User: The target is antibiotic biosynthesis monooxygenase from Actinomycetes.

Target sequence: MKSRPSGDRLDAMSVSGVPPRDSGVVEVARFEVRPGSEDDFAAAYRLVRHELVTTPGCRSVRMTRGVESPSRFVLLVDWDSLEAHTETFRGSDRFTRWRAALSPFFAGDPSVEHVVAIADRPEPAAPGSSA

Starting binder: NEEEFEELYRAFRRIFRAYFKNLADSDLPELQPEFKAFLEFARITFKEAGFPEEGEEVVERFKKEFEKALEKAKKKRKQ

In silico complex, binder last:
Amino acid sequence: MKSRPSGDRLDAMSVSGVPPRDSGVVEVARFEVRPGSEDDFAAAYRLVRHELVTTPGCRSVRMTRGVESPSRFVLLVDWDSLEAHTETFRGSDRFTRWRAALSPFFAGDPSVEHVVAIADRPEPAAPGSSA
Amino acid sequence: NEEEFEELYRAFRRIFRAYFKNLADSDLPELQPEFKAFLEFARITFKEAGFPEEGEEVVERFKKEFEKALEKAKKKRKQ
């Protein structure tokens, strides 16, 4: 009986040296900023970004501004894990200060979702073990 | 130095003005805890930048101005 992908994955993971799937996620946070306050919001972000970027488990941070909708901003954060965002950052005084700096500019509630990268090509079978 | 302090002060002043503007438009009880957190953020940031005494003065000024406006808004709504 060939159950499930487990058997296949066991071979690939233990023998081929293909690394286990990365648990990293990308946070996609969308902010609606009061029209006319966009520059002030960007300045507030620059002031407070260190609270986010120095959070344990934060890999990178990029704040972006909409082209079609310039009052909308999209924050992209690479995290080591979902929990690094939802527990380590959001359960901390860092998040309290982050929100206190940015929330007065919100025109509506931010939306947040998490995504994971997919491979651009099928993942190759590793040619052999890797170190 | 004075240039670094002034830059920092302007950044916090922009945020303070957004809080102040929101007094007319926001639920006053929900605004107070967030503003208190803002003051703590400012205090910590000025201290870490090397301006502990100046930062305390800025925070105290922001606090007094906001509390005065909040008291006025509360009396207008309720008495």

All structures and outcomes here come from computational predictions of the interface, not from measurement.

The first trial pairs binder mutations I15->M and E34->T. I15 nestles against target A44, A101 and F105, while E34 salt-bridges target R99 and hydrogen-bonds to S103. What happens?

Expert: Predicted binding is much weaker. M15 keeps the same partners, but T34 trades its polar links for contact with target A100. Flexible methionine may fit less snugly than branched isoleucine, though either mutation could be responsible.

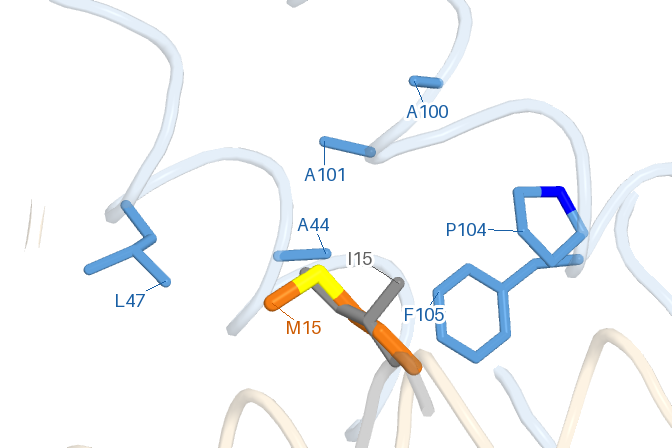
Binder I15->M near target A44, A101 and F105, with the old side chain gray, the new one orange and target residues blue. Each close-up shows one of several predicted models, with close polar atoms joined by dashes; only those that persist from model to model count as bonds in the text.

User: What about binder N22->A with R61->E? N22 hydrogen-bonds to the backbone of target P104, and R61 has no lasting target contact.

Expert: The predicted effect is neutral, so the starting design remains the incumbent. A22 only grazes target R34 and P104, and E61 stays clear. Binder R17 gains a salt bridge to target D40, possibly offsetting the lost bond.

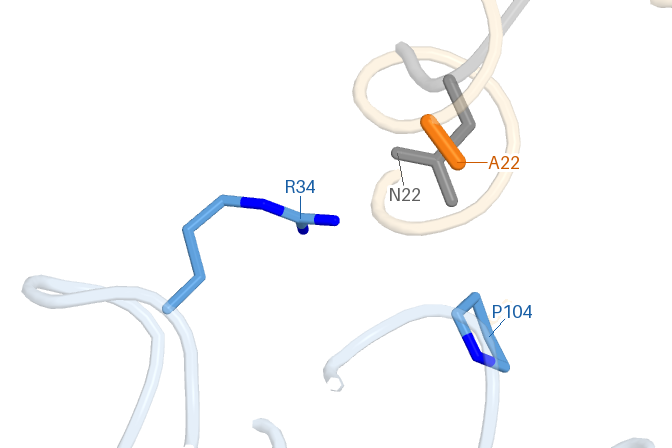
Binder N22->A beside target R34 and P104.

User: Next are binder Y19->W and F41->V. Y19 lies against target A100 and P104, hydrogen-bonding to A100's backbone. F41 covers target L47, V48, H50, R97 and A101.

Expert: The pair underperforms badly in silico. W19 preserves tyrosine's contacts, whereas V41 retains only target R97. Valine probably leaves a hydrophobic patch uncovered, though tryptophan's bulk may also cost something.

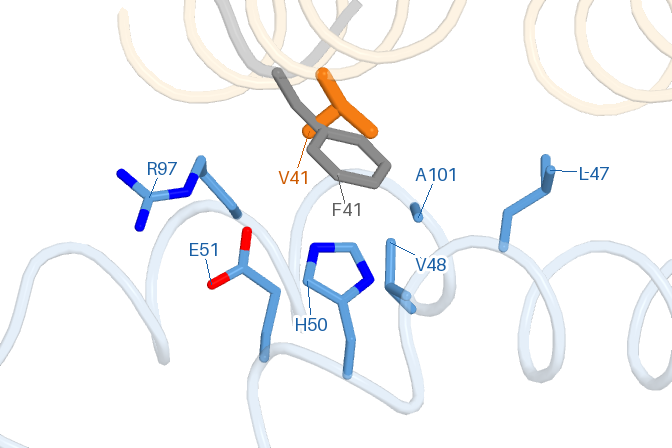
Binder F41->V amid target L47, V48, H50, R97 and A101.

User: And binder A37->D with I44->Y? A37 just brushes target T96 and A100, and I44 brushes target R97.

Expert: This design outperforms the start in silico and becomes the incumbent. D37 meets target T96 and salt-bridges R99, while Y44 rests against target R97. Binder E34 loses its bond to target S103. An acid and an aromatic ring both plausibly suit these arginines, but neither can be credited separately.

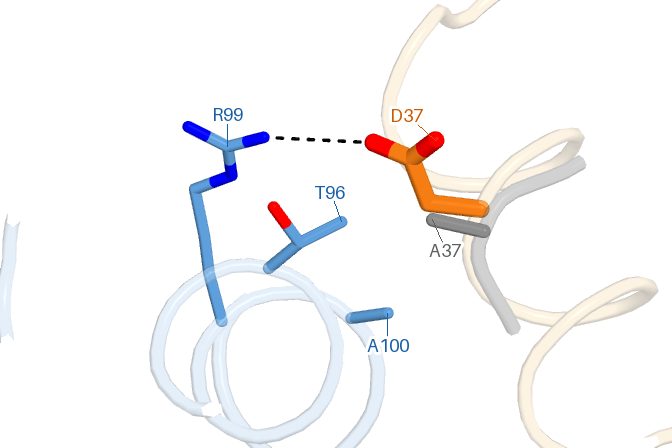
Binder A37->D near target T96, R99 and A100.

User: How do binder N22->Y and D25->E fare? In the incumbent, N22 hydrogen-bonds to target R34 and the P104 backbone, and loop residue D25 salt-bridges that same arginine.

Expert: The modelled interaction gets weaker. E25 keeps the bridge, but Y22 merely skims target R34. Since alanine was tolerated at binder position 22, bulk or the longer acid seems a likelier cause than lost hydrogen bonds.

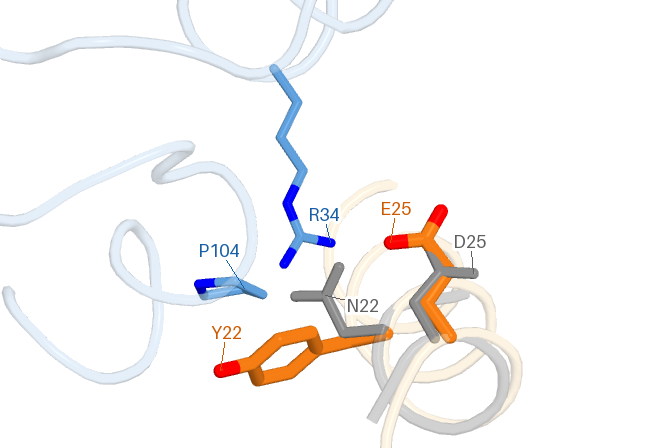
Binder N22->Y and D25->E beside target R34 and P104.

User: Consider binder L31->V and F41->Y. L31 makes no consistent target contact, and F41 sits against target L47, V48, R97 and A101.

Expert: Predicted binding is about the same. V31 stays off the target and Y41 keeps phenylalanine's partners, suggesting that the patch accepts either ring.

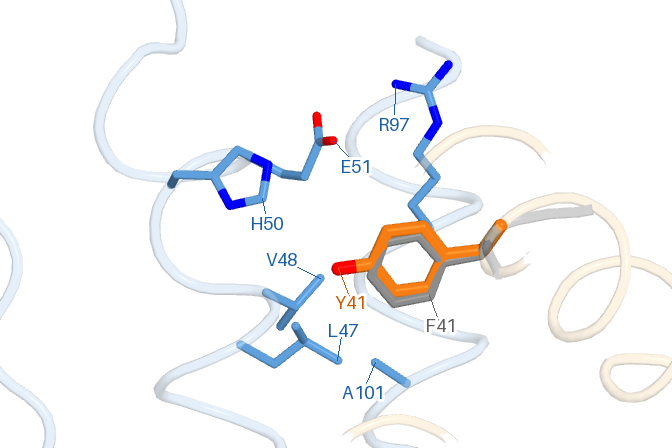
Binder F41->Y among target L47, V48, R97 and A101.

User: What do binder A11->W and E34->R do? A11 touches target L47, and E34 leans on target R99.

Expert: Their predicted effect is negative, and the binder docks differently. W11 spreads over target D40, A43, A44 and L47, hydrogen-bonding to D40. Binder R34 reaches target S103 and F106, bonding to the latter's backbone. Tryptophan's size or repulsion from target R99 may drive the shift.

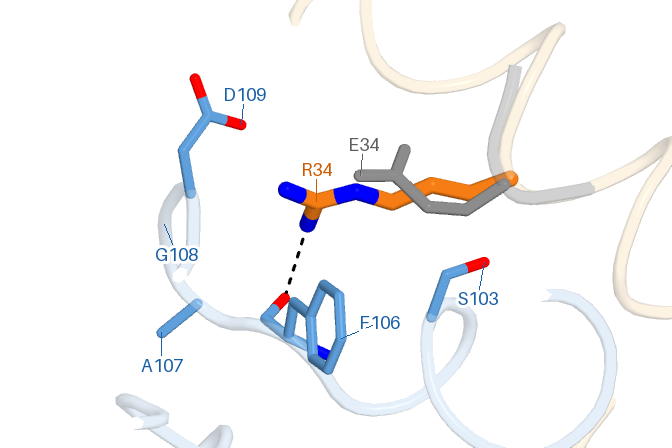
Binder E34->R near target S103 and F106, with the old binder overlaid on the new pose.

User: Now take binder D37->E and F38->V. D37 contacts target T96 and salt-bridges R99, while F38 lightly touches target A100.

Expert: The design underperforms in silico. E37 keeps target T96 but loses the bridge, binder E34 also leaves target R99, and V38 grazes target A100 and A101. Glutamate may be too long, or removing the ring may loosen the binder's own packing.

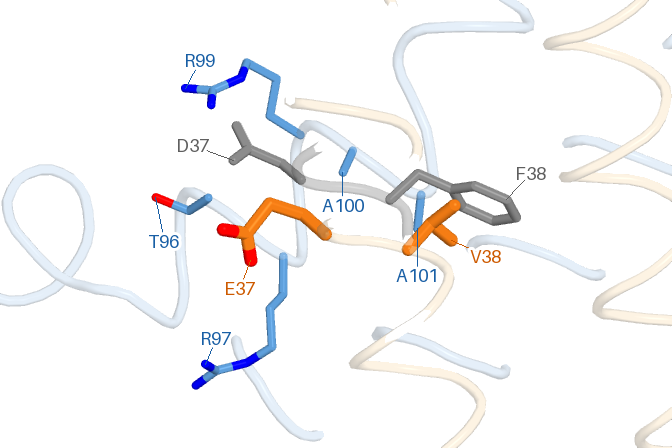
Binder D37->E and F38->V facing target T96, R99, A100 and A101.

User: What about binder I15->T with E34->K? I15 is tucked against target A44, A101 and F105, and E34 against target R99.

Expert: The predicted effect is strongly negative. No reliable binding arrangement emerges, so there are no new contacts to read. Plausibly, polar threonine suits the greasy patch poorly and lysine repels target R99.

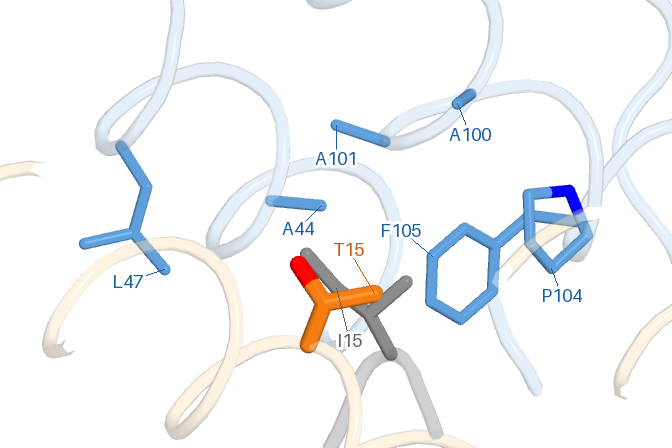
Binder I15->T with target A44, A101 and F105.

User: Suppose binder L31->V, away from the target, accompanies D37->N, where aspartate meets target T96 and bridges to R99?

Expert: The modelled interaction is essentially unchanged. V31 stays clear, and N37 holds target T96 without the salt bridge. The charge therefore looks dispensable, so losing that bridge probably doesn't explain the glutamate trial.

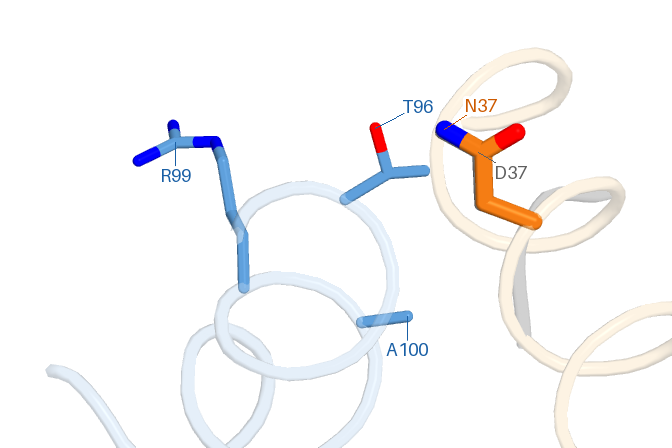
Binder D37->N near target T96, R99 and A100.

User: Next come binder K21->R and P33->A. Neither old residue touches the target consistently.

Expert: Predicted binding is stronger, making this the incumbent. A33 remains off the target, and R21 approaches the like-charged target R34, so the contacts don't explain the gain. Replacing proline might steady the binder's second helix, but that is conjecture.

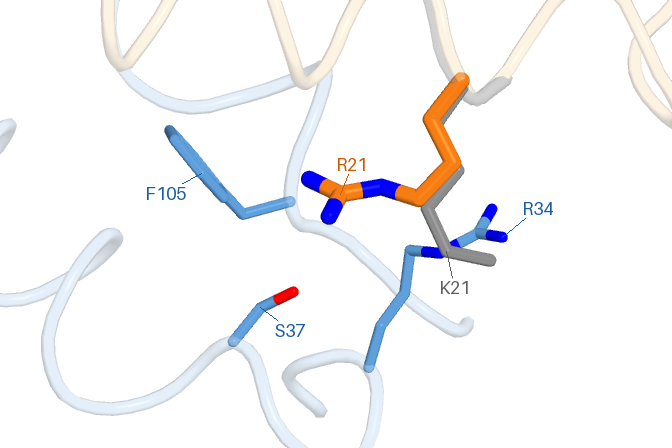
Binder K21->R near target R34, S37 and F105.

User: How about binder F41->Y with Y44->L? F41 covers target L47, V48, R97 and A101, and Y44 lies along target R97.

Expert: The pair matches the incumbent in silico. Y41 keeps those contacts and adds a hydrogen bond to the target's L47 backbone, while L44 still meets target R97. Apparently an aliphatic side chain can also rest along that arginine.

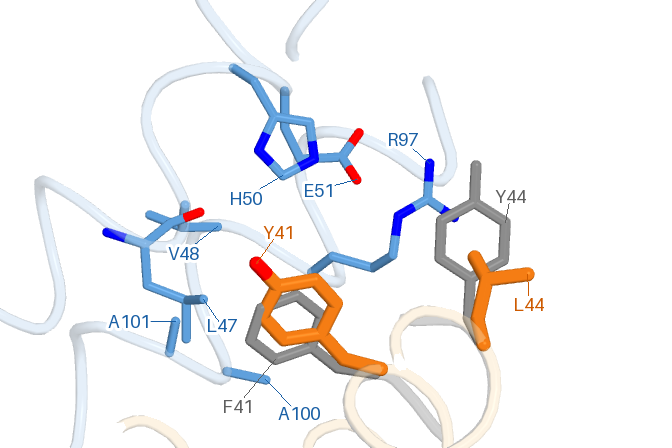
Binder F41->Y and Y44->L beside target L47, V48, R97 and A101.

User: And binder P29->D with F41->Y? P29 is off the interface, while F41 occupies the target's L47, V48, R97 and A101 patch.

Expert: Predicted binding holds level. D29 finds no steady partner, and Y41 covers the same patch without the backbone bond. The ring seems to matter more than its hydroxyl.

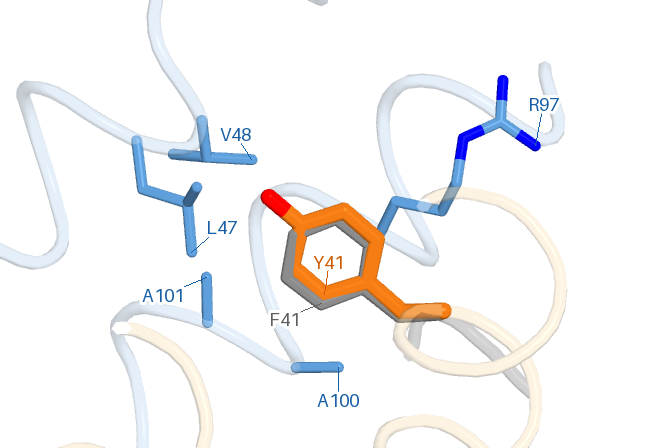
Binder F41->Y against target L47, V48, R97 and A101.

User: What follows from binder F12->L and N22->Q? F12 touches target L47, and N22 hydrogen-bonds to target R34 and the P104 backbone.

Expert: The modelled interaction weakens. L12 still meets target L47, while Q22 leaves target R34 and bonds to the P104 and F106 backbones. Binder D25 loses its bridge to target R34, and binder A11 loses target L47. The longer amide may nudge the first helix aside, though leucine could contribute.

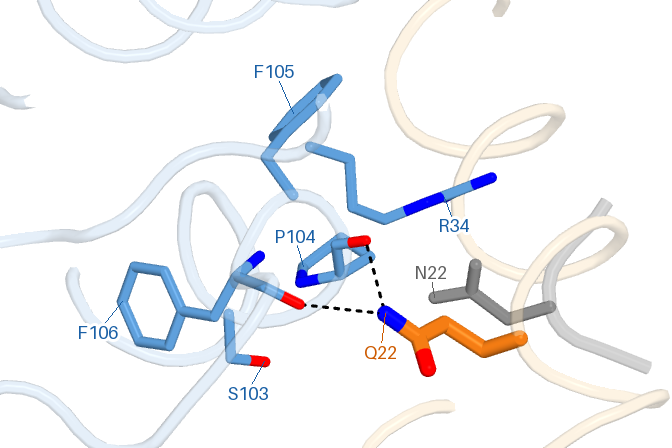
Binder N22->Q near target R34, P104 and F106.

User: Take binder A11->R with D37->N. A11 sits against target L47, and D37 engages target T96 and R99.

Expert: Predicted binding is far weaker. R11 salt-bridges target D40 instead of touching L47, binder R14 loses target A43, and N37 keeps only target T96. Because D37->N was tolerated earlier, arginine is the likelier culprit, perhaps too long and charged for this spot.

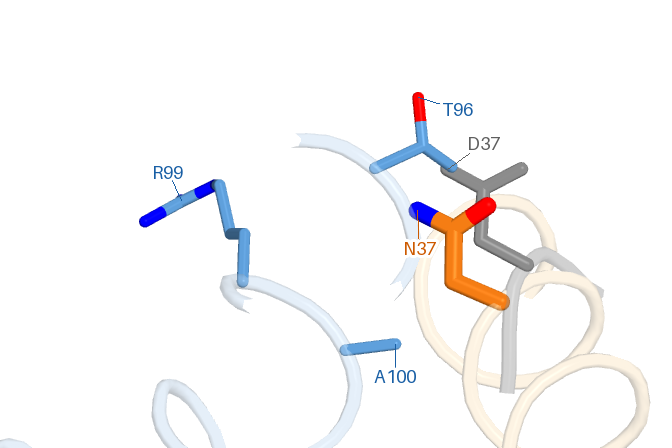
Binder D37->N beside target T96, R99 and A100.

User: What about binder Y19->Q and F41->L? Y19 bonds to the target's A100 backbone and touches P104, while F41 spans target L47, V48, R97 and A101.

Expert: The predicted effect is sharply negative. Q19 keeps only target P104, and L41 contacts target R97, A100 and A101, abandoning L47 and V48. Binder A11, R14 and N22 also lose contacts. Both rings probably provide reach that these replacements lack, though their shares can't be separated.

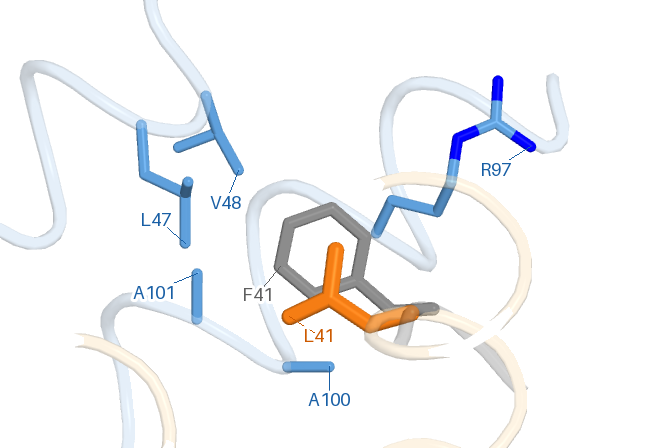
Binder F41->L amid target L47, V48, R97, A100 and A101.

User: How do binder A18->S and Y19->R compare? A18 nestles against target P104 and F105, and Y19 touches target P104 and bonds to the A100 backbone.

Expert: They underperform by a wide margin in silico. S18 hydrogen-bonds to target R34 and the P104 backbone, but R19 loses the bond to target A100. Binder I15 shifts from target A44 toward P104, and binder A11 and R14 shed contacts. Added polarity on this largely nonpolar surface may unseat the helix.

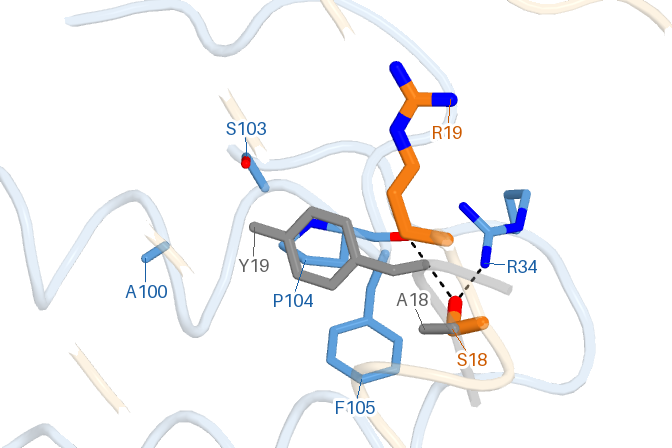
Binder A18->S and Y19->R near target R34, A100, P104 and F105.

User: Consider binder A11->V and E34->N. A11 touches target L47, and in this incumbent E34 hydrogen-bonds to target S103.

Expert: The predicted effect is negligible. V11 meets target A43 and L47, while N34 only skims target R99, A100 and S103. A modest hydrophobic residue seems to fit at 11, and the glutamate's bond appears expendable.

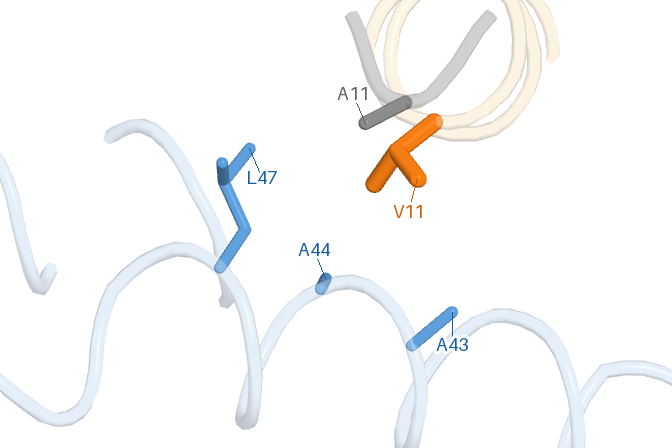
Binder A11->V beside target A43, A44 and L47.

User: And binder A11->L with F12->I, where both old residues rest on target L47?

Expert: Predicted binding changes little. L11 grazes target A43 and L47, I12 grazes target L47, and binder F41 picks up target A100. This edge apparently tolerates looser aliphatic contact.

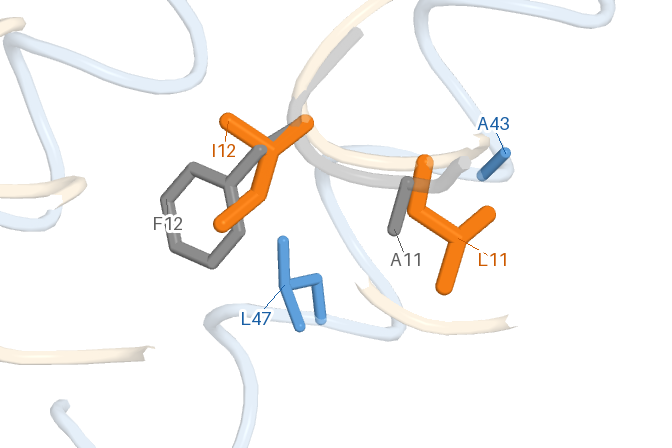
Binder A11->L and F12->I near target A43 and L47.

User: Which design comes out best, and what does this target want?

Expert: The best carries K21->R, P33->A, A37->D and I44->Y, and outperforms the start in silico with a confidently predicted interface.

Final binder: NEEEFEELYRAFRRIFRAYFRNLADSDLPELQAEFKDFLEFARYTFKEAGFPEEGEEVVERFKKEFEKALEKAKKKRKQ

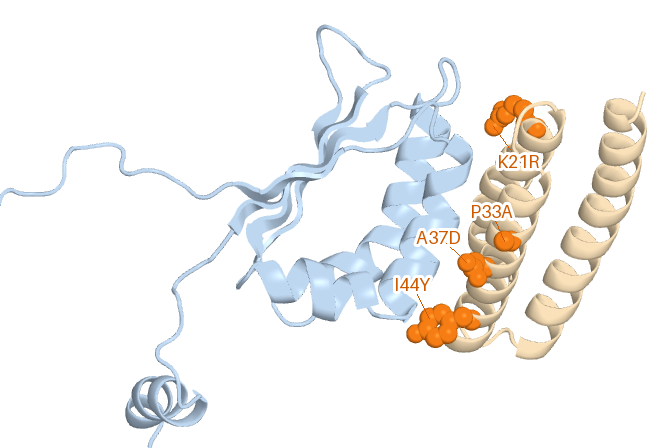
The final complex, with the target pale blue, the binder pale orange and side chains differing from the start as orange spheres.

Expert: Mutations came in pairs, so individual preferences are inferences. The predictions favor a nonpolar center: binder I15 against target A44, A101 and F105, small A18 against target P104 and F105, Y19 reaching the target's A100 backbone, and phenylalanine or tyrosine at 41 covering target L47, V48, R97 and A101.

Around it, they favor keeping binder R14 by target D40 and binder D25 by target R34. They accept aspartate or asparagine at binder position 37 near target T96, tyrosine or leucine at 44 along target R97, and alanine, valine or leucine at 11.

They disfavor designs with tryptophan or arginine at binder position 11, residues larger than asparagine at 22, positive charge at 34, replacements for I15 or Y19, or no ring at 41. Extra hydrogen bonds and salt bridges do not reliably strengthen predicted binding, especially when the nonpolar contacts slip.